# Fitting a nanobody to a molybdopterin synthase subunit

How can a binder cover exposed hydrophobic side chains when charged and polar groups lie right beside them? That is the problem at this site of helices and loops on the molybdopterin synthase sulfur carrier subunit from Alphaproteobacteria.

Target sequence: MIIKYFSWVKDIVGKSEETISISPDIDTPEKLIDFLITKNEQYKKAFSKRATIKVAQNKIYISKSTKIKNDDEIAFFPPVTGG

Starting nanobody: EVQLLESGGGEVQPGGSLRLSCAASGFALSKGYNSWYRQAPGKQREWVSTITTGGSTYYAESVKGRFTISRDNAKNTLYLQMSSLRAEDTAVYYCATYRFIGIDDDVEVNEYWGQGTLVTVKP

Predicted starting complex, target first:
């Protein structure tokens, strides 16, 4: 799985992209976020409030409950700030 | 009240093996994500391994192939089997468990940590 991070999500995580191999039990963005939070403080800080993070699967906007697969490209980015 | 108690640390020669244990009370480890971390003197704490609620395991590249995380649900205990130990593995090892509470975008993360167990690999 390729994971891409944008904007302040990228700045907090400290990388723009990574590749991880996930098992079938991590089959939604919600579960992927749960796993990432266990890796270090940067991920925990970036994902502590899930409403501040949007997700795309293969460049298509999805919900955090949508099914994902190990060969997907997943992007995490902030919502558009409209004032 | 959730409590985590690490044990099994000690001194070992290069190439040796140790098994760390983390006994949990107040929370079933199988209902959370469970992880090992380590902190060497003068360095930041680093992630070592995670086991998911479903039992899938993940490792930092530096330990892959040498360390094995496992969980005994009946004993409510997390393990880290370490082999082919090197001087750079010298650190205080911490277990942690993560509870994810809520639904959708309203998930709260509660984390609990042990006090650590020292592993020293002789130079």
């Amino acid at each position: 799985m390729i994971i891409k991070y944008f904007s302040w999500v990228k700045d907090i995580v400290g990388k723009s992209e990574e590749t991880i191999s996930i098992s079938p039990d991590i089959d939604t963005p919600e579960k992927l976020i749960d796993f990432l939070i266990t890796k270090n403080e940067q991920y925990k800080k970036a994902f502590s409030k899930r409403a501040t993070i949007k997700v795309a699967q293969n460049k298509i906007y999805i919900s955090k409950s949508t099914k994902i697969k190990n060969d997907d490209e997943i992007a995490f980015f902030p919502p558009v700030t409209g004032g | 009240e959730v409590q985590l108690l690490e044990s099994g640390g000690g001194e070992v020669q290069p190439g040796g093996s140790l098994r760390l244990s983390c006994a949990a009370s107040g929370f079933a480890l199988s209902k959370g994500y469970n992880s090992w971390y380590r902190q060497a003197p003068g360095k930041q704490r680093e992630w070592v391994s995670t086991i998911t609620t479903g039992g899938s395991t993940y490792y930092a590249e530096s330990v892959k192939g040498r360390f094995t995380i496992s969980r005994d649900n009946a004993k409510n205990t997390l393990y880290l089997q370490m082999s082919s130990l090197r001087a750079e593995d010298t650190a205080v090892y911490y277990c942690a468990t993560y509870r994810f509470i809520g639904i959708d975008d309203d998930v709260e993360v509660n984390e609990y940590w042990g006090q650590g167990t020292l592993v020293t690999v002789k130079p």

All structures and outcomes here come from computed predictions, not from measurements. Numbering runs sequentially along each chain rather than by an antibody scheme. Each variant is compared with the baseline, the best design so far.

## 1. Positions 100, 105 and 107

Problem: Will the target be bound less tightly after F100->E + D105->Q + V107->W?

Solution: Yes, predicted binding is weaker. In the baseline's CDR3 loop, F100 rests against target D34 and I37, D105 forms a salt bridge with target K64, and V107 touches target R50. The variant has no reliable pose. An acid near target D34, a lost charge pair or tryptophan's bulk could each be responsible.

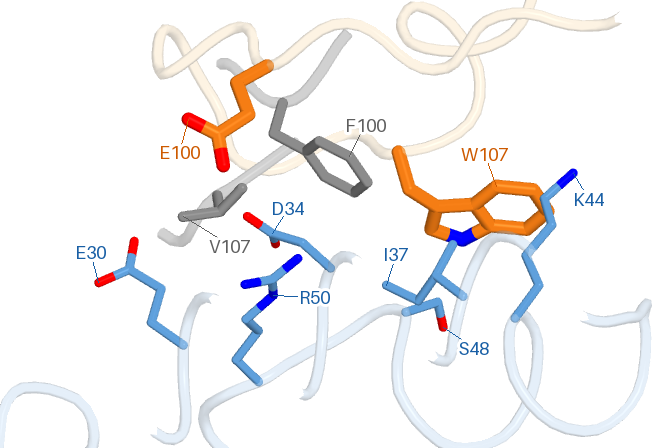
V107->W and F100->E are laid onto the earlier pose near target D34, I37 and R50, with old side chains gray, new ones orange and target residues blue. These views use one predicted model apiece and draw its polar contacts as dashes; a bond that most other predictions lack is treated as absent in the text.

## 2. Position 56

Problem: The S56->G variant and the baseline bind about equally. True or false?

Solution: False; the variant is predicted to bind far better and becomes the baseline. In CDR2, S56 hydrogen-bonds to target S23 and D25. Glycine only grazes them, but binder Y58 gains packing against target D25. Removing the side chain may let the loop settle closer, outweighing the lost bonds.

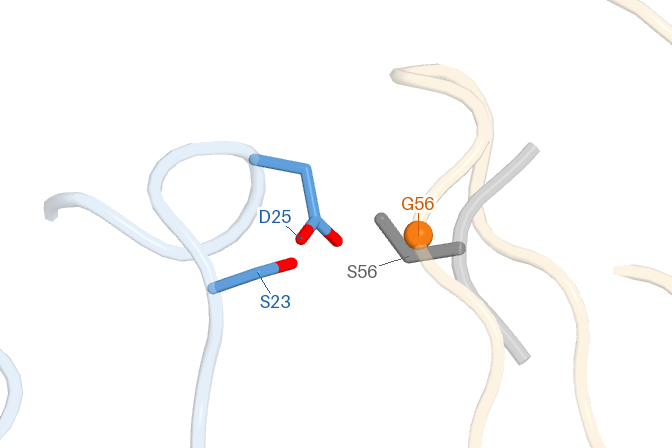
S56->G is shown beside target S23 and D25.

## 3. Positions 52, 100 and 107

Problem: Should I expect T52->S + F100->I + V107->A to boost binding?

Solution: No, expect a steep decline. Serine keeps the hydrogen bond to target D25 but loses threonine's packing against target I26. Isoleucine reaches target D34 but no longer I37, while alanine still touches target R50. Smaller side chains probably fill the interface less well, though no single change can be blamed.

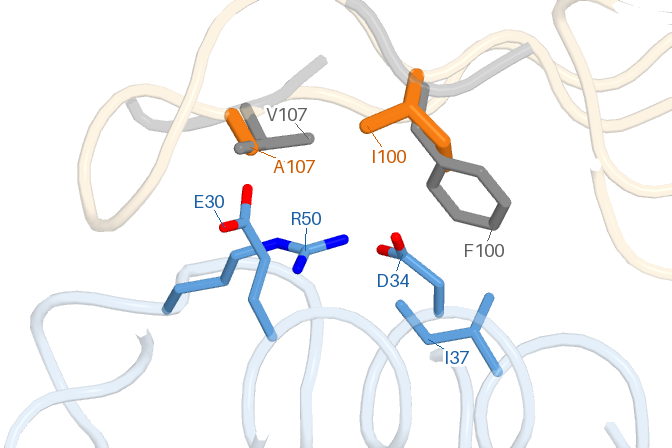
F100->I and V107->A appear with target E30, D34, I37 and R50.

## 4. Position 100

Problem: Would F100->H make the binder better?

Solution: Probably not; it looks far worse in the model. Histidine touches target E30 and hydrogen-bonds to target D34, but leaves target I37. Binder Y58 also loses its hold on target D25. A smaller, polar ring seems a poor substitute for phenylalanine's hydrophobic face.

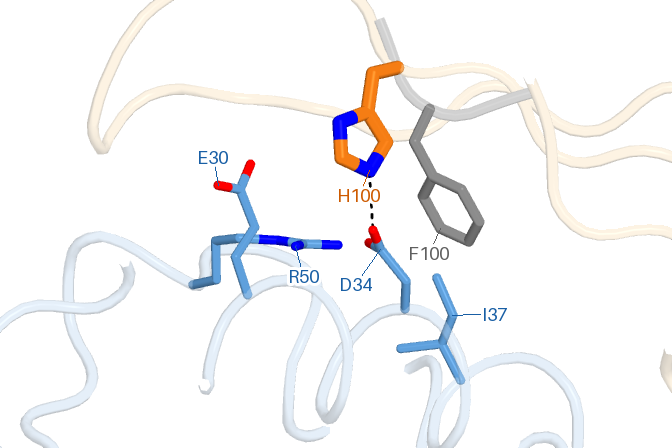
F100->H is shown among target E30, D34, I37 and R50.

## 5. Position 98

Problem: Could Y98->D cost the binder some of its grip?

Solution: Yes, the predicted grip loosens greatly. Y98, in CDR3, lies against target T38, and the variant cannot be placed with confidence. Aspartate may bring a charge that is costly to bury while removing a broad packing surface.

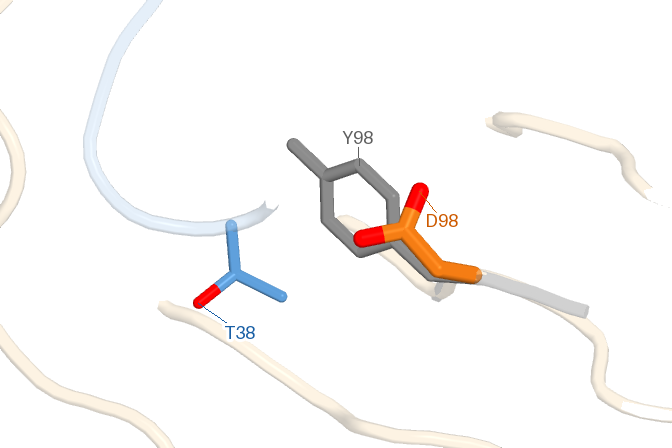
Y98->D is laid onto the earlier pose beside target T38.

## 6. Positions 33, 56 and 98

Problem: Will the target be bound less tightly after Y33->R + G56->L + Y98->L?

Solution: Yes, far less tightly, the model predicts. Y33, in CDR1, covers target D34, F35 and T38 and hydrogen-bonds to the backbone of target K31. Binder G56 skims the target loop, and Y98 meets target T38. No dependable pose emerges, so lost aromatic packing and crowding at position 56 are only possible causes.

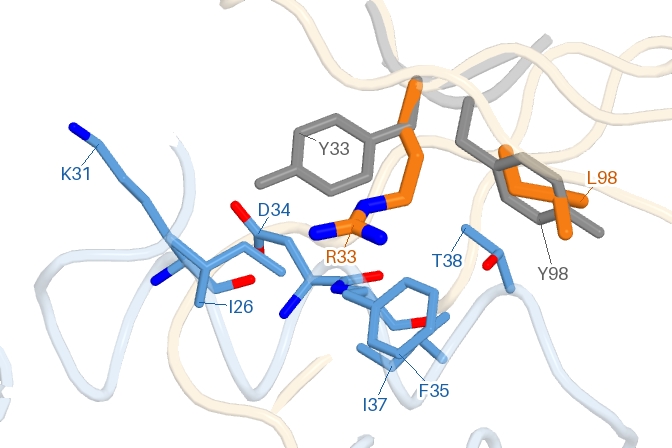
Y33->R and Y98->L are laid onto the earlier pose near target K31, D34, F35 and T38.

## 7. Position 56

Problem: G56->R leaves binding about equal to the baseline's. True or false?

Solution: False; predicted binding is far worse. Glycine lies near target S23 and D25, so arginine might seem able to pair with the acid, yet no convincing complex forms. Since glycine also beats serine, this position probably needs minimal bulk or glycine's backbone freedom.

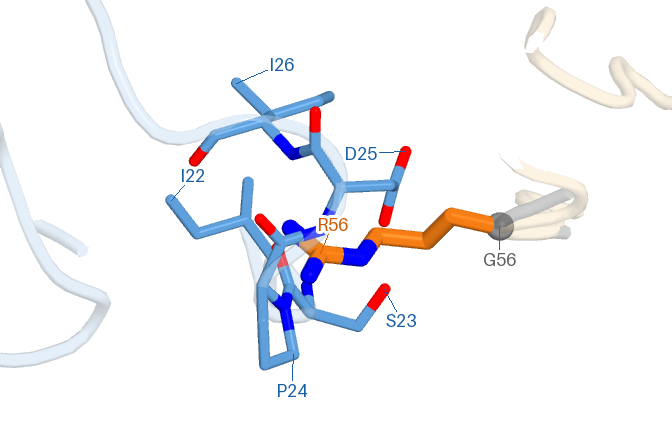
G56->R is laid onto the earlier pose near target S23, P24 and D25.

## 8. Position 98

Problem: Should I expect Y98->L alone to boost binding?

Solution: No, expect a decline. Leucine keeps the contact with target T38 and adds one with I37, but binder T50 and Y58 lose packing against target T38 and D25, respectively. Hydrophobic leucine seems more tolerable than aspartate, while tyrosine may seat the wider interface better than either.

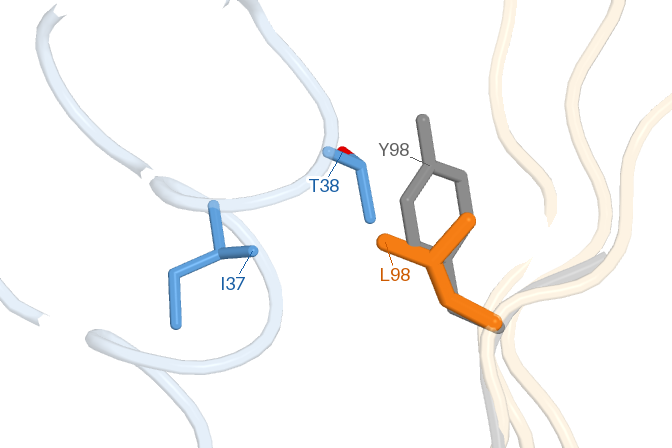
Y98->L is shown against target I37 and T38.

## 9. Position 100

Problem: Would F100->V improve the binder?

Solution: Probably not; the prediction is far worse. Phenylalanine spans target D34 and I37, whereas the valine variant has no trustworthy pose. Together with the histidine result, this suggests that the position needs both reach and hydrophobicity.

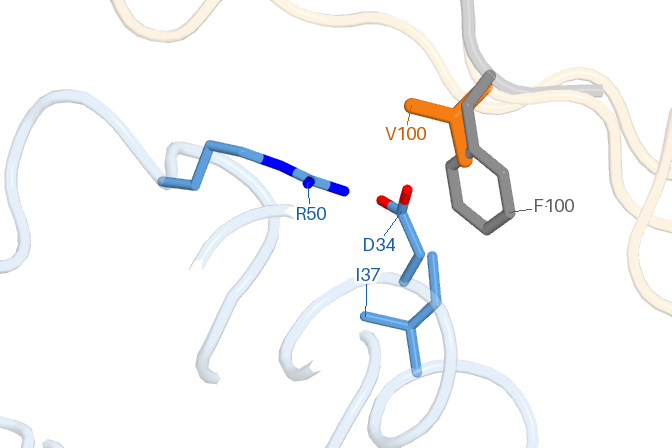
F100->V appears with target D34, I37 and R50.

## 10. Positions 58, 107 and 110

Problem: Could Y58->H + V107->T + N110->Y loosen the binder's grip?

Solution: No, the predicted grip tightens, and all three changes enter the baseline. Histidine retains tyrosine's hydrogen bonds to target S23 and packing against F35, but gives up target D25. Threonine, shaped like valine, still touches target R50 and adds a hydrogen bond to target E30. Position 110 makes no lasting contact before or after, and binder F100 slips off target I37. The new bond may help, but its contribution is not isolated.

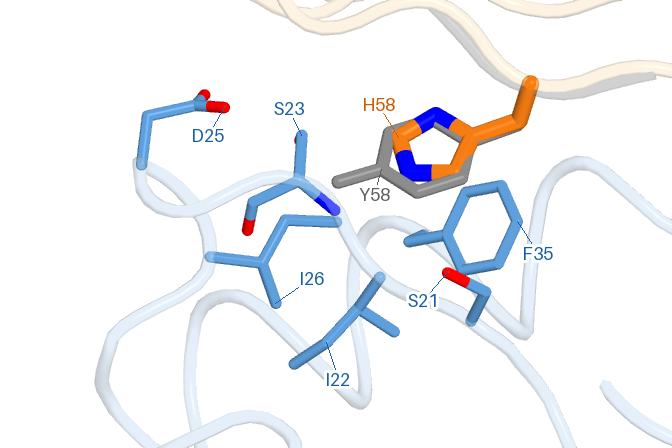
Y58->H is shown near target S23, D25, I26 and F35.

## 11. Position 33

Problem: Will the target be held less tightly after Y33->L?

Solution: No, predicted binding is about equal, and the baseline keeps tyrosine. Leucine loses the hydrogen bond to target K31's backbone but still covers target D34, F35 and T38, while binder F100 regains target I37. Packing appears to matter more here than the hydroxyl.

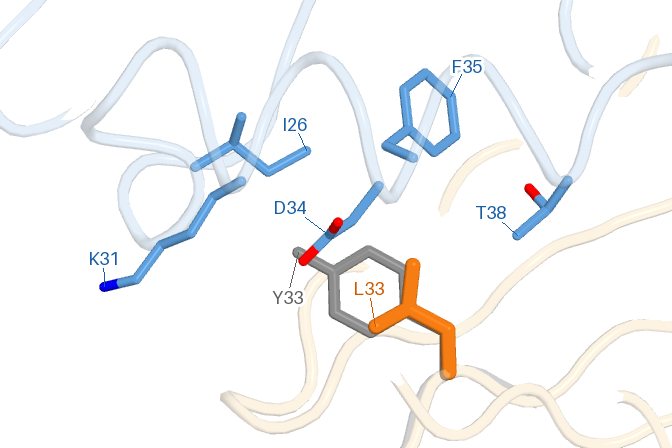
Y33->L appears with target K31, D34, F35 and T38.

## 12. Position 111

Problem: The E111->T variant and the baseline bind about equally. True or false?

Solution: False; the variant is predicted to bind worse. Glutamate's salt bridge with target K44 becomes a hydrogen bond from neutral threonine. Binder Y98 gains contact with target I37, apparently too little to repay the lost charge attraction.

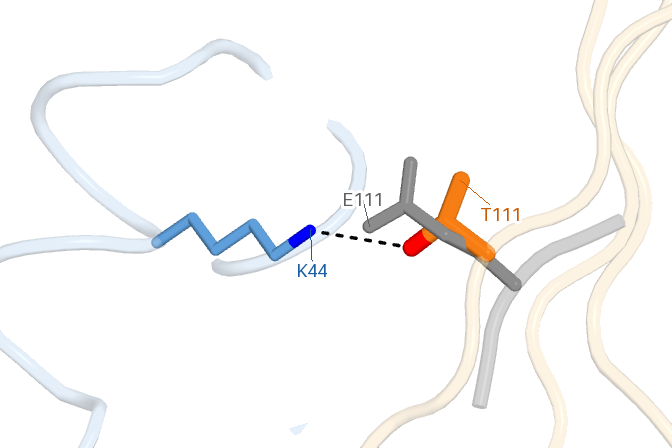
E111->T is shown beside target K44.

## 13. Position 111

Problem: Should I expect a boost from E111->Q?

Solution: No, expect a decline. Again a hydrogen bond replaces the salt bridge with target K44, and binder Y98 gains target I37. Glutamine closely matches glutamate in size, so charge rather than length likely explains both results.

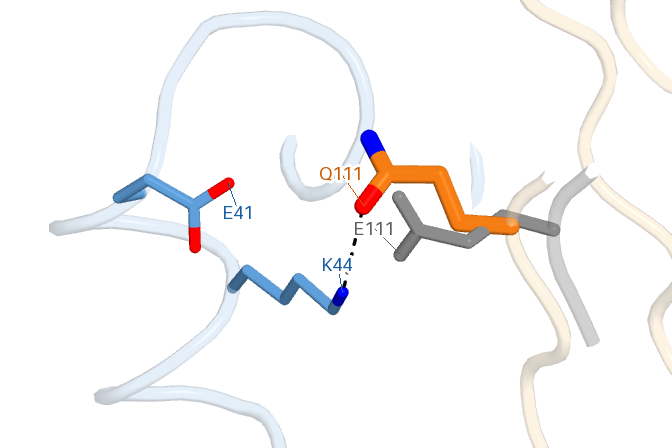
E111->Q appears with target E41 and K44.

## 14. Position 102

Problem: Would G102->K make the binder better?

Solution: Probably, yes; predicted binding improves, and this becomes the baseline. Glycine only brushes target E30, and lysine has no steady partner, so the benefit seems indirect. Binder D106 gains packing against target K49 and a hydrogen bond to target R50's backbone, while binder Y37 gains packing against target T38. Binder D104 no longer sits near the like charge of target E30. CDR3 may be rearranging favorably, even though its D105 loses target A51 and the salt bridge with target K64.

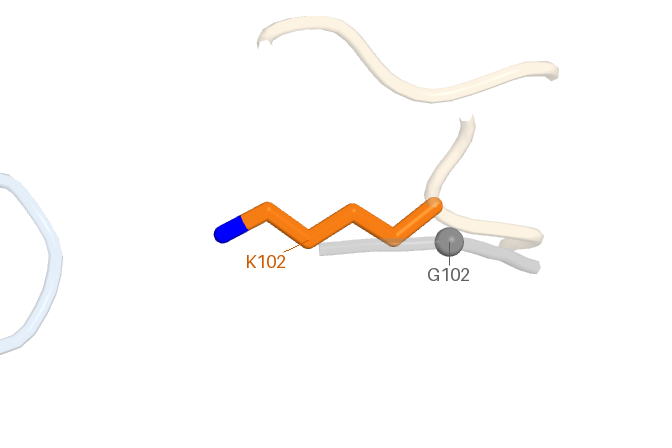
G102->K is shown with no target residue close enough to draw.

## 15. Position 104

Problem: Could D104->P cost the binder some grip?

Solution: No, the predicted grip stays about the same, and the baseline stands. Neither residue contacts the target steadily. Nearby, binder D106 trades its contacts with target A51 for packing against target R50, apparently an even exchange.

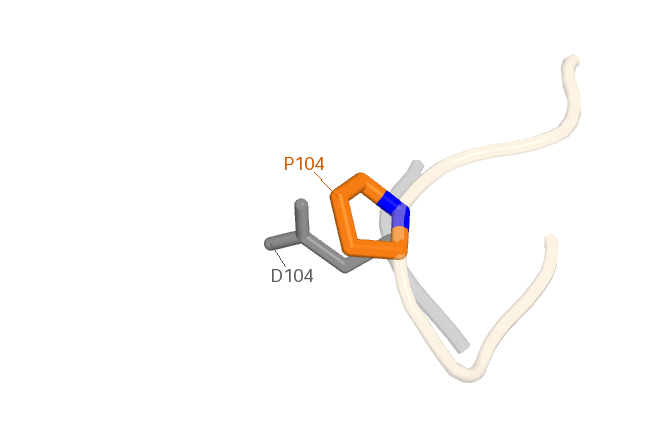
D104->P appears with no target residue near enough to draw.

## 16. Position 54

Problem: Will the target be bound less tightly after G54->H?

Solution: No, about equally tightly in the model, so glycine stays. Glycine scarcely reaches target D25, whereas in the variant both histidine and binder T52 press against it. The contacts do not explain why this brings no gain.

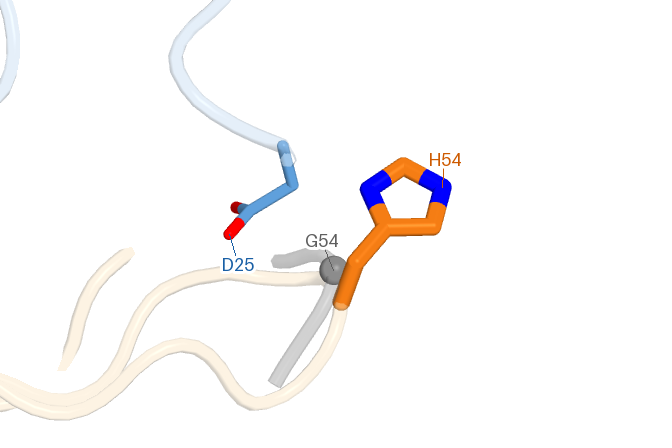
G54->H is shown beside target D25.

## What this target wants

The best design is variant 14, carrying S56->G + Y58->H + G102->K + V107->T + N110->Y. Its interface is confidently modelled, and it is predicted to bind far better than the start.

Final sequence: EVQLLESGGGEVQPGGSLRLSCAASGFALSKGYNSWYRQAPGKQREWVSTITTGGGTHYAESVKGRFTISRDNAKNTLYLQMSSLRAEDTAVYYCATYRFIKIDDDTEVYEYWGQGTLVTVKP

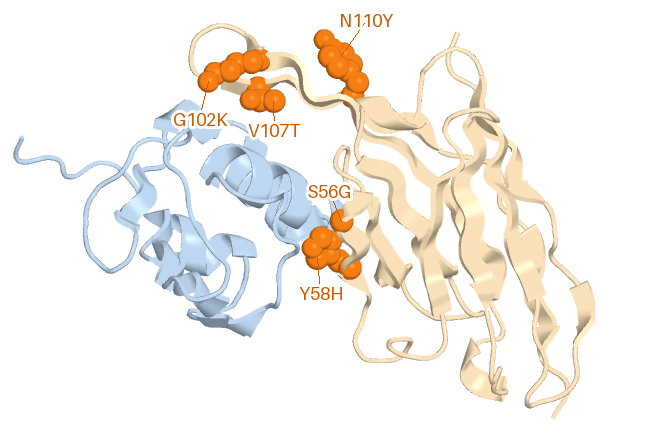
The final complex shows the target in pale blue and the binder in pale orange, with side chains that differ from the start as orange spheres.

The predictions favor covering target F35, I37 and T38 with binder Y33, Y37, W47, T50, Y98, F100 and V109. Leucine serves at position 33, but tyrosine does best at 98 and phenylalanine at 100. Along the target loop, they favor glycine at binder position 56, with T52 and H58 hydrogen-bonding to target D25 and S23.

Among the charged groups, the favored design pairs an acid at binder position 111 with target K44. Its T107 hydrogen-bonds to target E30 and its D106 to the target backbone, perhaps helped indirectly by binder K102. The predictions argue against bulk at binder position 56, smaller or charged replacements at 98 and 100, and removing the charge at 111.